The starting design is an antibody Fv, modelled with loops from both VH and VL against an HTH domain protein from Bacillaceae.

Target: MMRTKMRQQREKLNLSQQKVADTAGLTRVNYSSIERGRTEPNIEQMIAIAKALKVTPDVNFFEDFCDVSYQNPEEVI

Starting design: VH: EVQLVQSGAEVKKPGASVKVSCKASGYTFTSLVMHWVRQAPGQGLEWIGYINPKTGRATYRRKFQGRVTMTADTSTSTVYMELSSLRSEDTAVYYCARFSNDPDVEGIAYWGQGTLVTVSS VL: DVQVTQSPSSLSASVGDRVTITCRSSQSLREGDEYDDLSWYLHKPGKAPQLLIYEATNRASGVPDRFSGSGSGTDFTLTISSLQPEDFATYYCQQDKDVTFTFGQGTKVEIK

Backbone model:
């Protein structure tokens, strides 16, 4: 399953896959595999990608990555 | 160390179904999609589809849409491909195949040993 | 669906020959001026296929440097600079631009 929101956000920012990958600490090939739904990113990679794509965690974005929410620090993050 | 071990050969009659299994080991089962590819006698490789074992979602080639179902069992690290309404042209060796886990390589790098499915009257 | 077509369907060659195989795609396989979604595979009877080239030009790990890929967009070439005895096999190009994968019909390289 293609991660369409991820691709659309990158294209909206006029960024190459290489640029996003560099910012997120990934290889371009690994980033491409994640964006195309071939590999599952871990939580650390999801956070780094979200930061590189200039999005804050929200329900719509993380529906395709993970179910991470920022709540009371004693519960999450 | 990555291994994909498939179920044994099957002989089926036209109109039946076959379910081929592929047990994965040596990596995190839910981290990568699993492809299914077949080769009929004297023919080239034919892609059938893939499944994401984490989500259970599959993408099928249009030709097989409605006749193929792929499933994953994370408790046994096993994917299944079921092909229904079998015809003689479905006689083939069926492979499960996994993408490379090398962050610098893009492509299908690991293949099961193949499962011969013979459809005959 | 994106179709890929190989040429020739078969060829005969001797050890040491330079071999070229072409693959043409019905649509551009180029992704944003960064890479092309084309791979090359080697397949011998009774063995699993082996990835040779990914993203049109990159050799997969462990693939000898006599194998090289070239081309971009719709036209691609696999070159074997000096054919070895173990290279007699069937070769497939494969596209994966969108959500589907498509293999070419294959090119059988036979001993002359």
């Amino acid at each position: 399953m293609m991660r369409t929101k991820m691709r659309q956000q990158r294209e909206k920012l006029n960024l190459s896959q290489q640029k996003v990958a560099d910012t997120a600490g990934l290889t371009r090939v690994n980033y491409s595999s994640i964006e195309r739904g071939r590999t599952e990113p871990n939580i650390e990679q999801m956070i780094a990608i979200a930061k590189a794509l200039k999005v804050t965690p929200d329900v719509n974005f993380f529906e395709d990555f993970c179910d991470v929410s920022y709540q009371n620090p004693e519960e999450v993050i | 160390e990555v291994q994909l071990v498939q179920s044994g050969a099957e002989v089926k009659k036209p109109g039946a179904s076959v379910k081929v299994s592929c047990k994965a080991s040596g990596y995190t089962f839910t981290s990568l999609v699993m492809h299914w590819v077949r080769q009929a006698p004297g023919q080239g490789l034919e892609w059938i589809g893939y499944i994401n074992p984490k989500t259970g979602r599959a993408t099928y080639r249009r030709k097989f849409q409605g006749r193929v179902t792929m499933t994953a069992d994370t408790s046994t690290s096993t994917v299944y491909m079921e092909l229904s309404s079998l015809r003689s042209e479905d006689t083939a060796v069926y492979y499960c195949a996994r993408f490379s886990n090398d962050p610098d390589v893009e492509g299908i790098a690991y293949w099961g040993q193949g499962t011969l499915v013979t459809v005959s009257s | 669906d994106v179709q890929v077509t190989q040429s020739p369907s078969s060829l005969s060659a001797s050890v040491g020959d330079r071999v070229t195989i072409t693959c043409r795609s019905s649509q551009s396989l180029r992704e944003g001026d960064e890479y092309d979604d084309l791979s090359w595979y080697l397949h011998k009877p009774g063995k699993a296929p082996q990835l040779l080239i990914y993203e049109a030009t990159n050799r997969a790990s462990g693939v000898p440097d006599r194998f090289s890929g070239s081309g971009s967009g719709t036209d691609f070439t696999l070159t074997i600079s000096s054919l070895q005895p173990e290279d007699f096999a069937t070769y497939y190009c494969q596209q994966d631009k969108d959500v589907t994968f498509t293999f070419g019909q294959g090119t059988k390289v036979e001993i002359k």

Numbering is sequential along each chain; binder residues are marked VH or VL, and unmarked residues are the target's. VH lies against R38, T39 and E40, while VL meets Q17 and pairs acidic side chains with R7, R28, R36 and R38. All structures and outcomes come from a model's predictions, not from measurement.

## Trial 1

VL E34 hydrogen-bonds to the backbone of Q17 and Q18, and VL Y35 contacts Q17, R28 and S32. What follows from VL E34Y with VL Y35Q?

Result: Predicted affinity falls, and the starting design remains the current lead. The model cannot place the variant reliably, leaving the cause unclear.

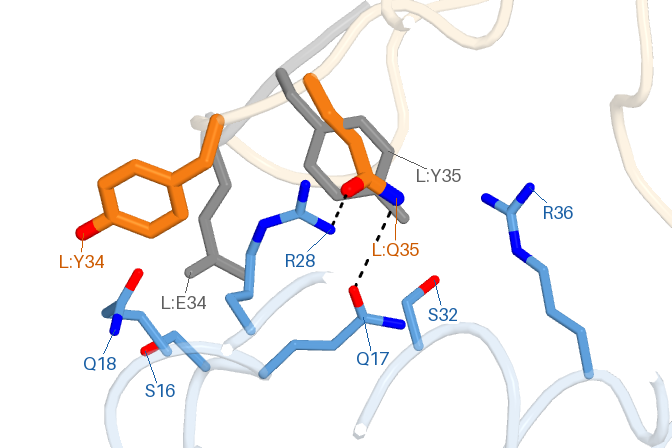
VL E34Y and VL Y35Q, with old side chains gray, new ones orange, and target residues including Q17, Q18 and R28 blue. Each close-up shows one of several predicted models, with close polar atoms joined by dashes; only those that persist from model to model count as bonds in the text.

## Trial 2

VH V33 rests against R38, their backbones hydrogen-bonded, while VL E34 lies against S16 and Q17. How do VH V33L and VL E34D fare?

Result: The pair underperforms in silico. Both positions lose their hydrogen bonds, perhaps because leucine crowds the loop and aspartate is too short.

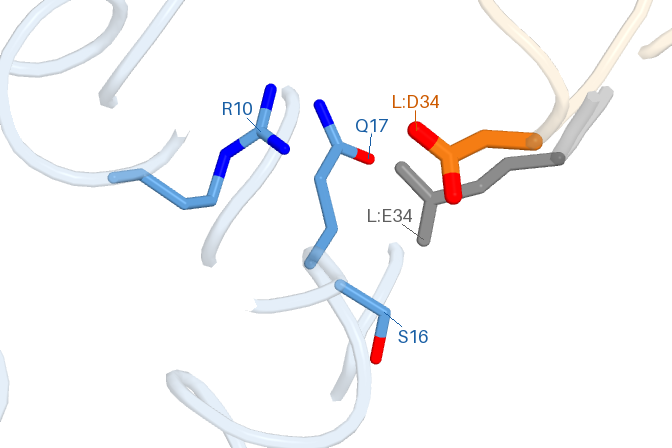
VL E34D with R10, S16 and Q17.

## Trial 3

VH E106 grazes V29, S32, S33 and R36, and VL E31 forms a salt bridge with R7. What do VH E106L and VL E31R do?

Result: Predicted affinity falls sharply, and no dependable pose emerges. Repulsion between VL R31 and R7 is plausible, although the leucine may contribute.

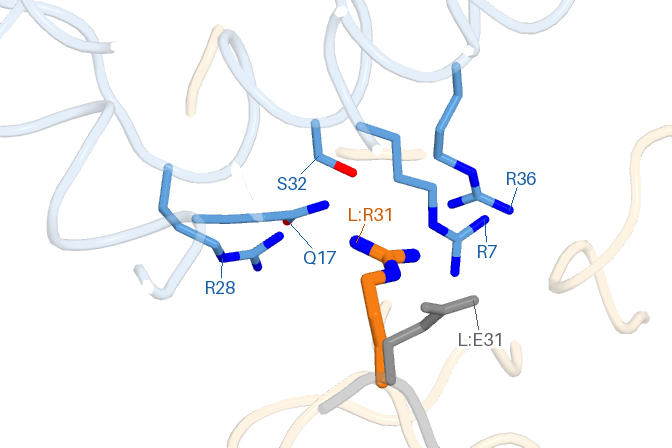
VL E31R laid onto the earlier pose, with R7 and R36.

## Trial 4

VH P103 makes backbone hydrogen bonds to T27 and N30, and VL F101 leans on R38. How do VH P103A and VL F101L compare?

Result: Predicted affinity is about unchanged, and neither is kept. VH A103 holds T27 but loses N30, and VL L101 makes no lasting contact. A new salt bridge from VL E31 to R36 may compensate.

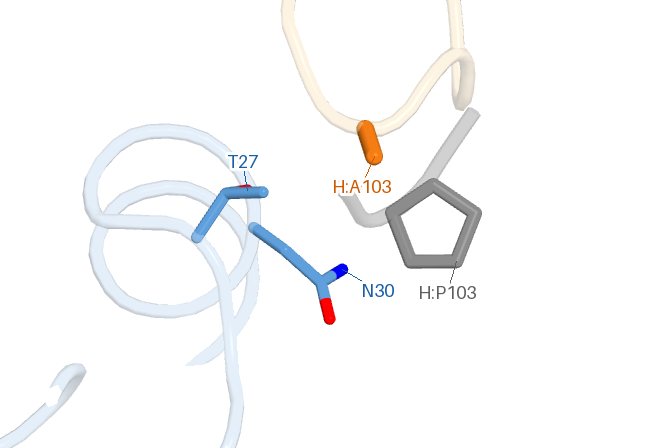
VH P103A with T27 and N30.

## Trial 5

At the same positions, facing T27, N30 and R38, what happens with VH P103D and VL F101Y?

Result: The variant outperforms in silico and becomes the current lead. VL Y101 hydrogen-bonds to R38. VH D103 has no stable contact, but VH F99 gains packing against S33 and T39, and VH N101 bonds to N30. The added hydroxyl, a loop freed from proline, or both may help.

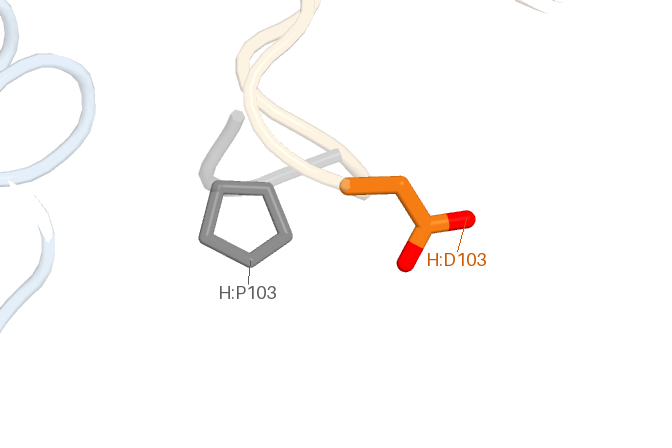
VH P103D, with the old binder laid onto the new pose and no target residue near enough to draw.

## Trial 6

VL Y35 contacts Q17 and R28, and VL D96 forms a salt bridge with R38. What is the effect of VL Y35S with VL D96Q?

Result: By the model, binding is less likely. VL S35 only brushes R28, and VL Q96 stays against R38 without a salt bridge. Losing either the ring or the charge could be responsible.

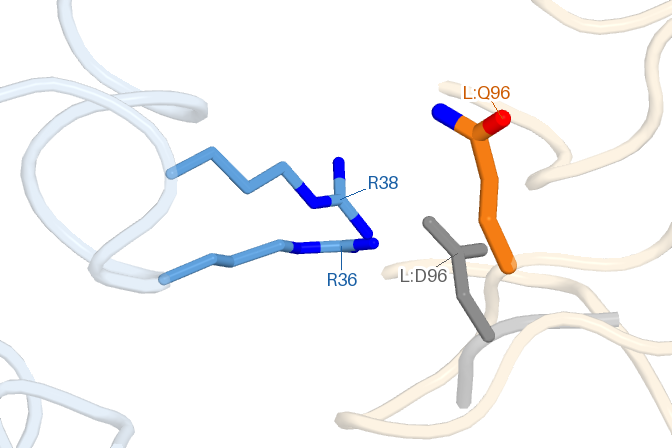
VL D96Q with R36 and R38.

## Trial 7

VH T59 hardly reaches M1, and VL E31 now pairs with R36. How does the design respond to VH T59I and VL E31D?

Result: It performs about equally in silico, so the current lead stays. VH I59 settles against M1 and C66, while VL D31 pairs with R7, suggesting that either acid can find an arginine here.

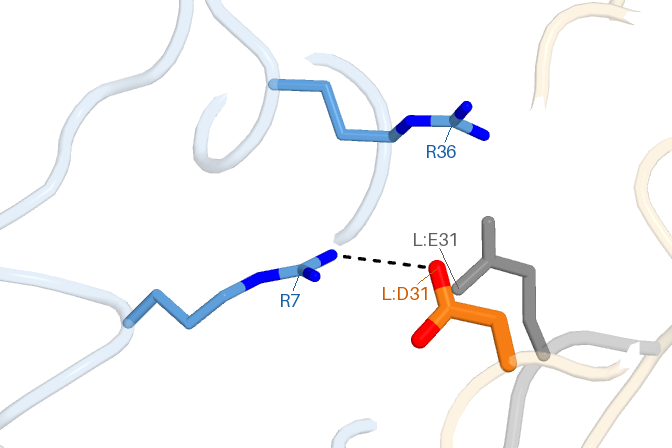
VL E31D with R7 and R36.

## Trial 8

VH T30 skims E40, and VL D96 grips R38 through backbone and side chain. What comes of VH T30N with VL D96E?

Result: Predicted affinity decreases. VH N30 remains peripheral. VL E96 keeps the salt bridge but loses the packing and backbone bond to R38, so side-chain length may matter alongside charge.

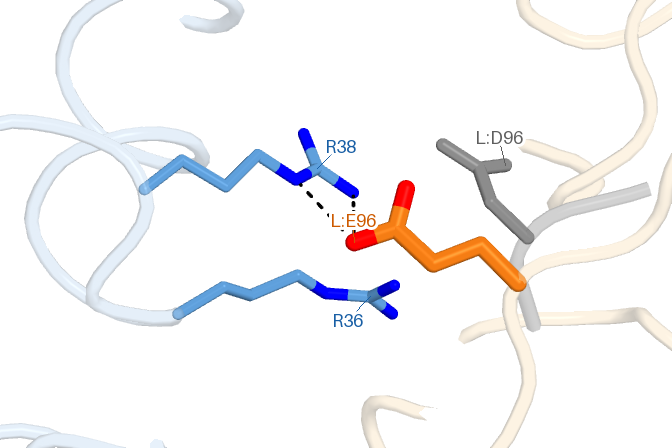
VL D96E with R36 and R38.

## Trial 9

VL Y35 hydrogen-bonds to Q17, and VL K97 lightly touches R36. How do VL Y35W and VL K97W perform?

Result: They underperform in silico. VL W35 still lies against Q17 and R28 but lacks the hydrogen bond, a possible cost, and VL W97 finds no consistent partner.

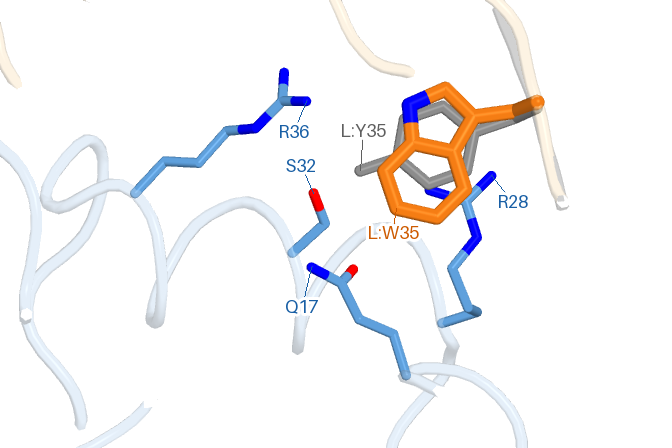
VL Y35W with Q17, R28 and S32.

## Trial 10

VH F99 nestles against S33, R38 and T39, and VL D96 pairs with R38. What changes with VH F99M and VL D96P?

Result: The model makes this variant less likely to bind. VH M99 has no persistent contact, and VL P96 retains only a backbone bond to R38. That arginine probably benefits from aromatic and acidic neighbours.

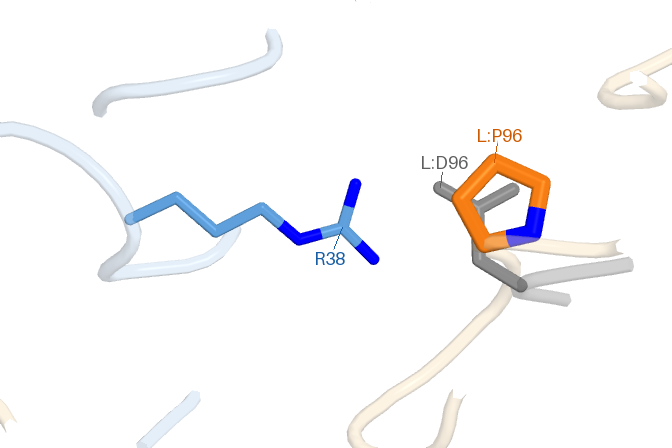
VL D96P with R38, the old binder laid onto the new pose.

## Trial 11

VH D104 hydrogen-bonds to T27, and VL V99 rests on Y70. Where do VH D104T and VL V99E leave the design?

Result: Predicted affinity holds roughly level, and neither is adopted. VL E99 contacts M1 and bonds to the M2 backbone, while VH T104 loses T27. Gain and loss may cancel.

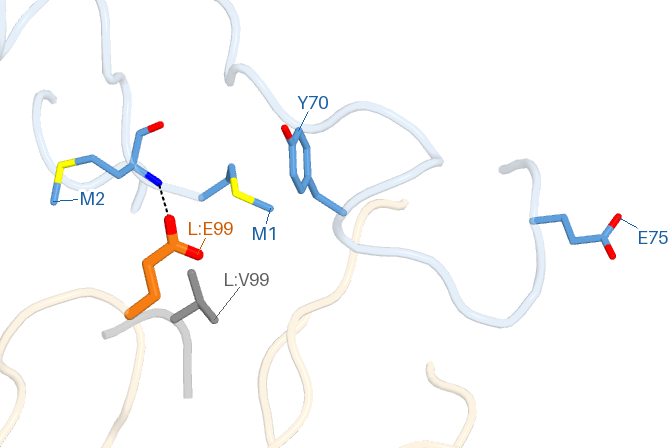
VL V99E with M1, M2 and Y70.

## Trial 12

VH V33 sits against R38, and VL E55 forms a salt bridge with R28. What do VH V33D and VL E55Y bring?

Result: Binding is far less likely by the model, which finds no trustworthy pose. Burying a charge at VH 33 or removing the partner of R28 could contribute.

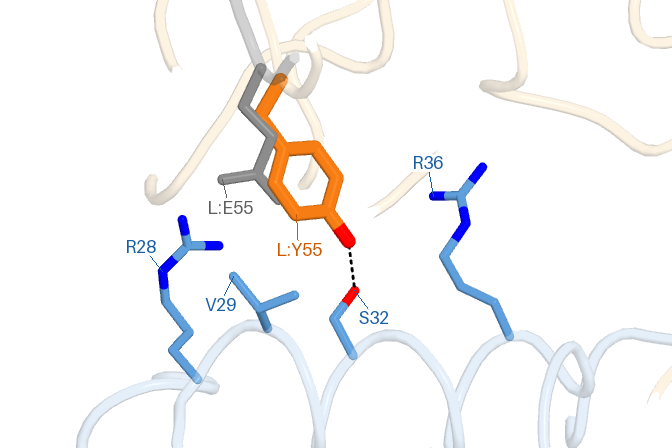
VL E55Y with R28, V29 and S32.

## Trial 13

VH E106 now touches V29 and pairs with R38, while VL E34 bonds to the backbone of Q17 and Q18. What about VH E106R with VL E34Y?

Result: Predicted affinity decreases steeply, and the pose is uncertain. The new arginine may repel R38, and tyrosine may fit poorly beside Q17.

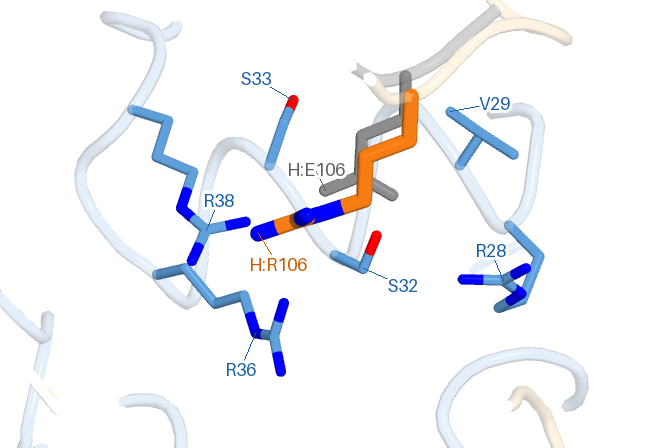
VH E106R laid onto the earlier pose, with V29, R36 and R38.

## Trial 14

VH R57 contacts M1, F65 and the D64 backbone, and VL E34 spans S16 to Q18. How do VH R57Y and VL E34L fare?

Result: The pair underperforms badly in silico, with no reliable structure to explain why. Every bulky hydrophobic replacement of VL E34 has accompanied a loss, though never as a lone substitution.

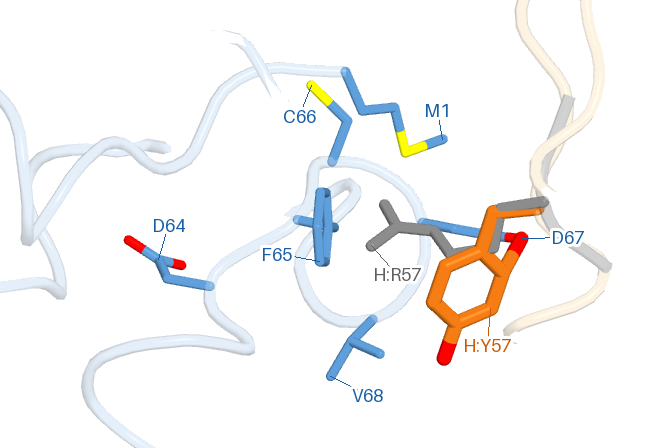
VH R57Y with M1, D64 and F65.

## Trial 15

VH V33 lies on R38, and VL V99 on Y70. What happens when VH V33T accompanies VL V99E?

Result: Predicted affinity rises, and both enter the current lead. VH T33 preserves the R38 contacts, and VL E99 again reaches M1 and M2. The difference from trial 11 could reflect the threonine, which is valine-shaped but polar, or the retention of VH D104.

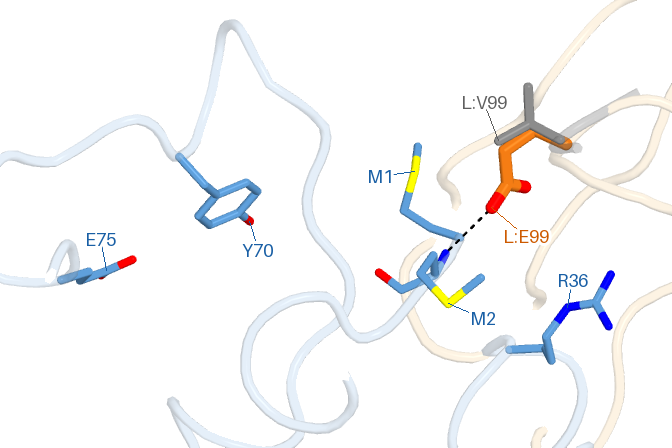
VL V99E with M1, M2, R36 and Y70.

## Trial 16

VH L32 leans on T39, while VH E106 touches V29 and S33 and pairs with R38. What follows from VH L32N and VH E106A?

Result: Predicted affinity increases, making this the current lead. Both new residues only graze the target, but VH T33 adds a hydrogen bond to the R38 backbone and VH D104 meets V29. Smaller side chains may let these neighbours settle.

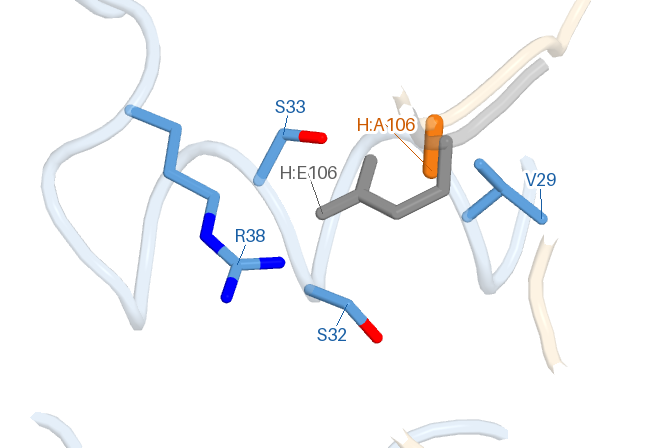
VH E106A with V29, S33 and R38.

## Trial 17

VL E34 bonds to the backbone of Q17 and Q18, and VL E55 pairs with R28. How do VL E34S and VL E55W compare?

Result: The variant is about as likely to bind, by the model, and is not kept. VL S34 loses those bonds, but VL W55 spreads over R28, V29 and S32, possibly compensating.

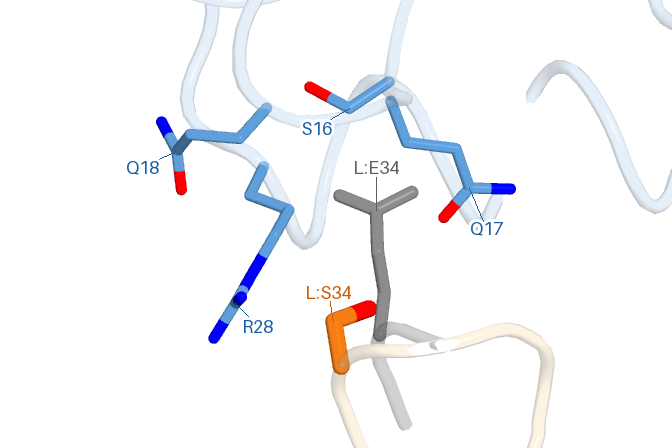
VL E34S with S16, Q17, Q18 and R28.

## Trial 18

VH S31 shares a backbone hydrogen bond with E40, and VL D37 pairs with R36. What do VH S31T and VL D37A do?

Result: Predicted affinity scarcely moves, and the current lead stands. VH T31 keeps the backbone bond. R36 loses its salt bridges to VL 31 and VL 37 but gains one to VL D96, which may cushion the loss.

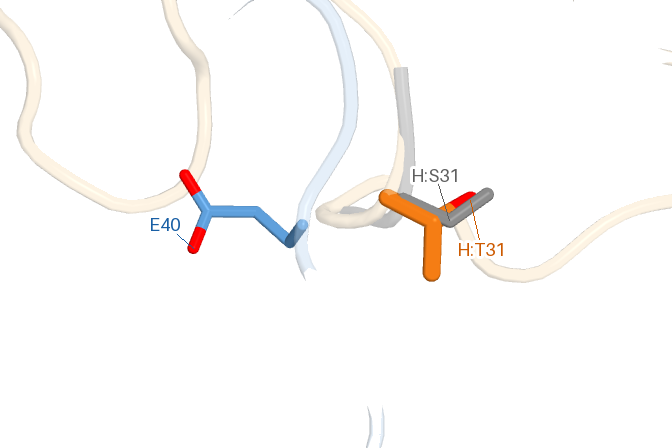
VH S31T with E40.

## The design and its target

The best design comes from trial 16 and far outperforms the start in silico. It carries L32N, V33T, P103D and E106A in VH, and V99E and F101Y in VL.

Final design: VH: EVQLVQSGAEVKKPGASVKVSCKASGYTFTSNTMHWVRQAPGQGLEWIGYINPKTGRATYRRKFQGRVTMTADTSTSTVYMELSSLRSEDTAVYYCARFSNDDDVAGIAYWGQGTLVTVSS VL: DVQVTQSPSSLSASVGDRVTITCRSSQSLREGDEYDDLSWYLHKPGKAPQLLIYEATNRASGVPDRFSGSGSGTDFTLTISSLQPEDFATYYCQQDKDETYTFGQGTKVEIK

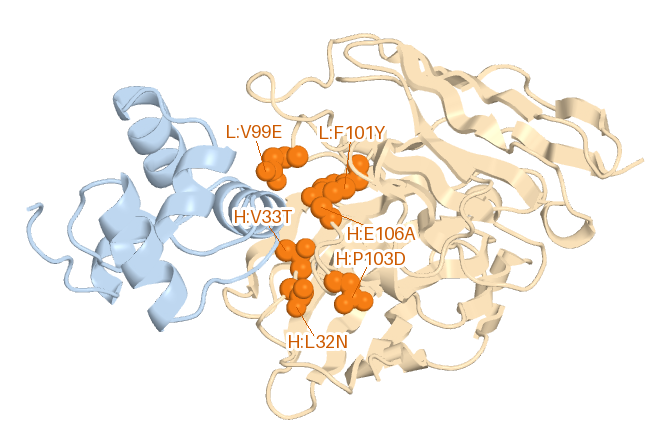
The final complex, with the target pale blue, the binder pale orange and side chains that differ from the start as orange spheres.

Because substitutions come in pairs, preferences at single positions are inferences. The predictions favor surrounding R38 with a compact threonine at VH 33, an aromatic ring at VH 99, aspartate at VL 96 and tyrosine at VL 101. Nearby, alanine suffices at VH 106, while VH N52 and VH K54 hold E40, and VH N101 and VH D104 supply hydrogen bonds to N30 and T27.

They also favor glutamate at VL 34 and tyrosine at VL 35 beside Q17, and an acid at VL 31 facing R7 and R36. VH R57 and VL E99 cover the target's N-terminus. Not every salt bridge appears essential, since VL 37 accepts alanine and VL 55 tryptophan in the pairings tried.

The predictions disfavor arginine at VL 31 or VH 106, leucine or aspartate at VH 33, bulky hydrophobic residues at VL 34, and the tested replacements of VL Y35 and VL D96. Overall, they favor meeting this arginine-rich surface with aromatic rings and acids of the right length.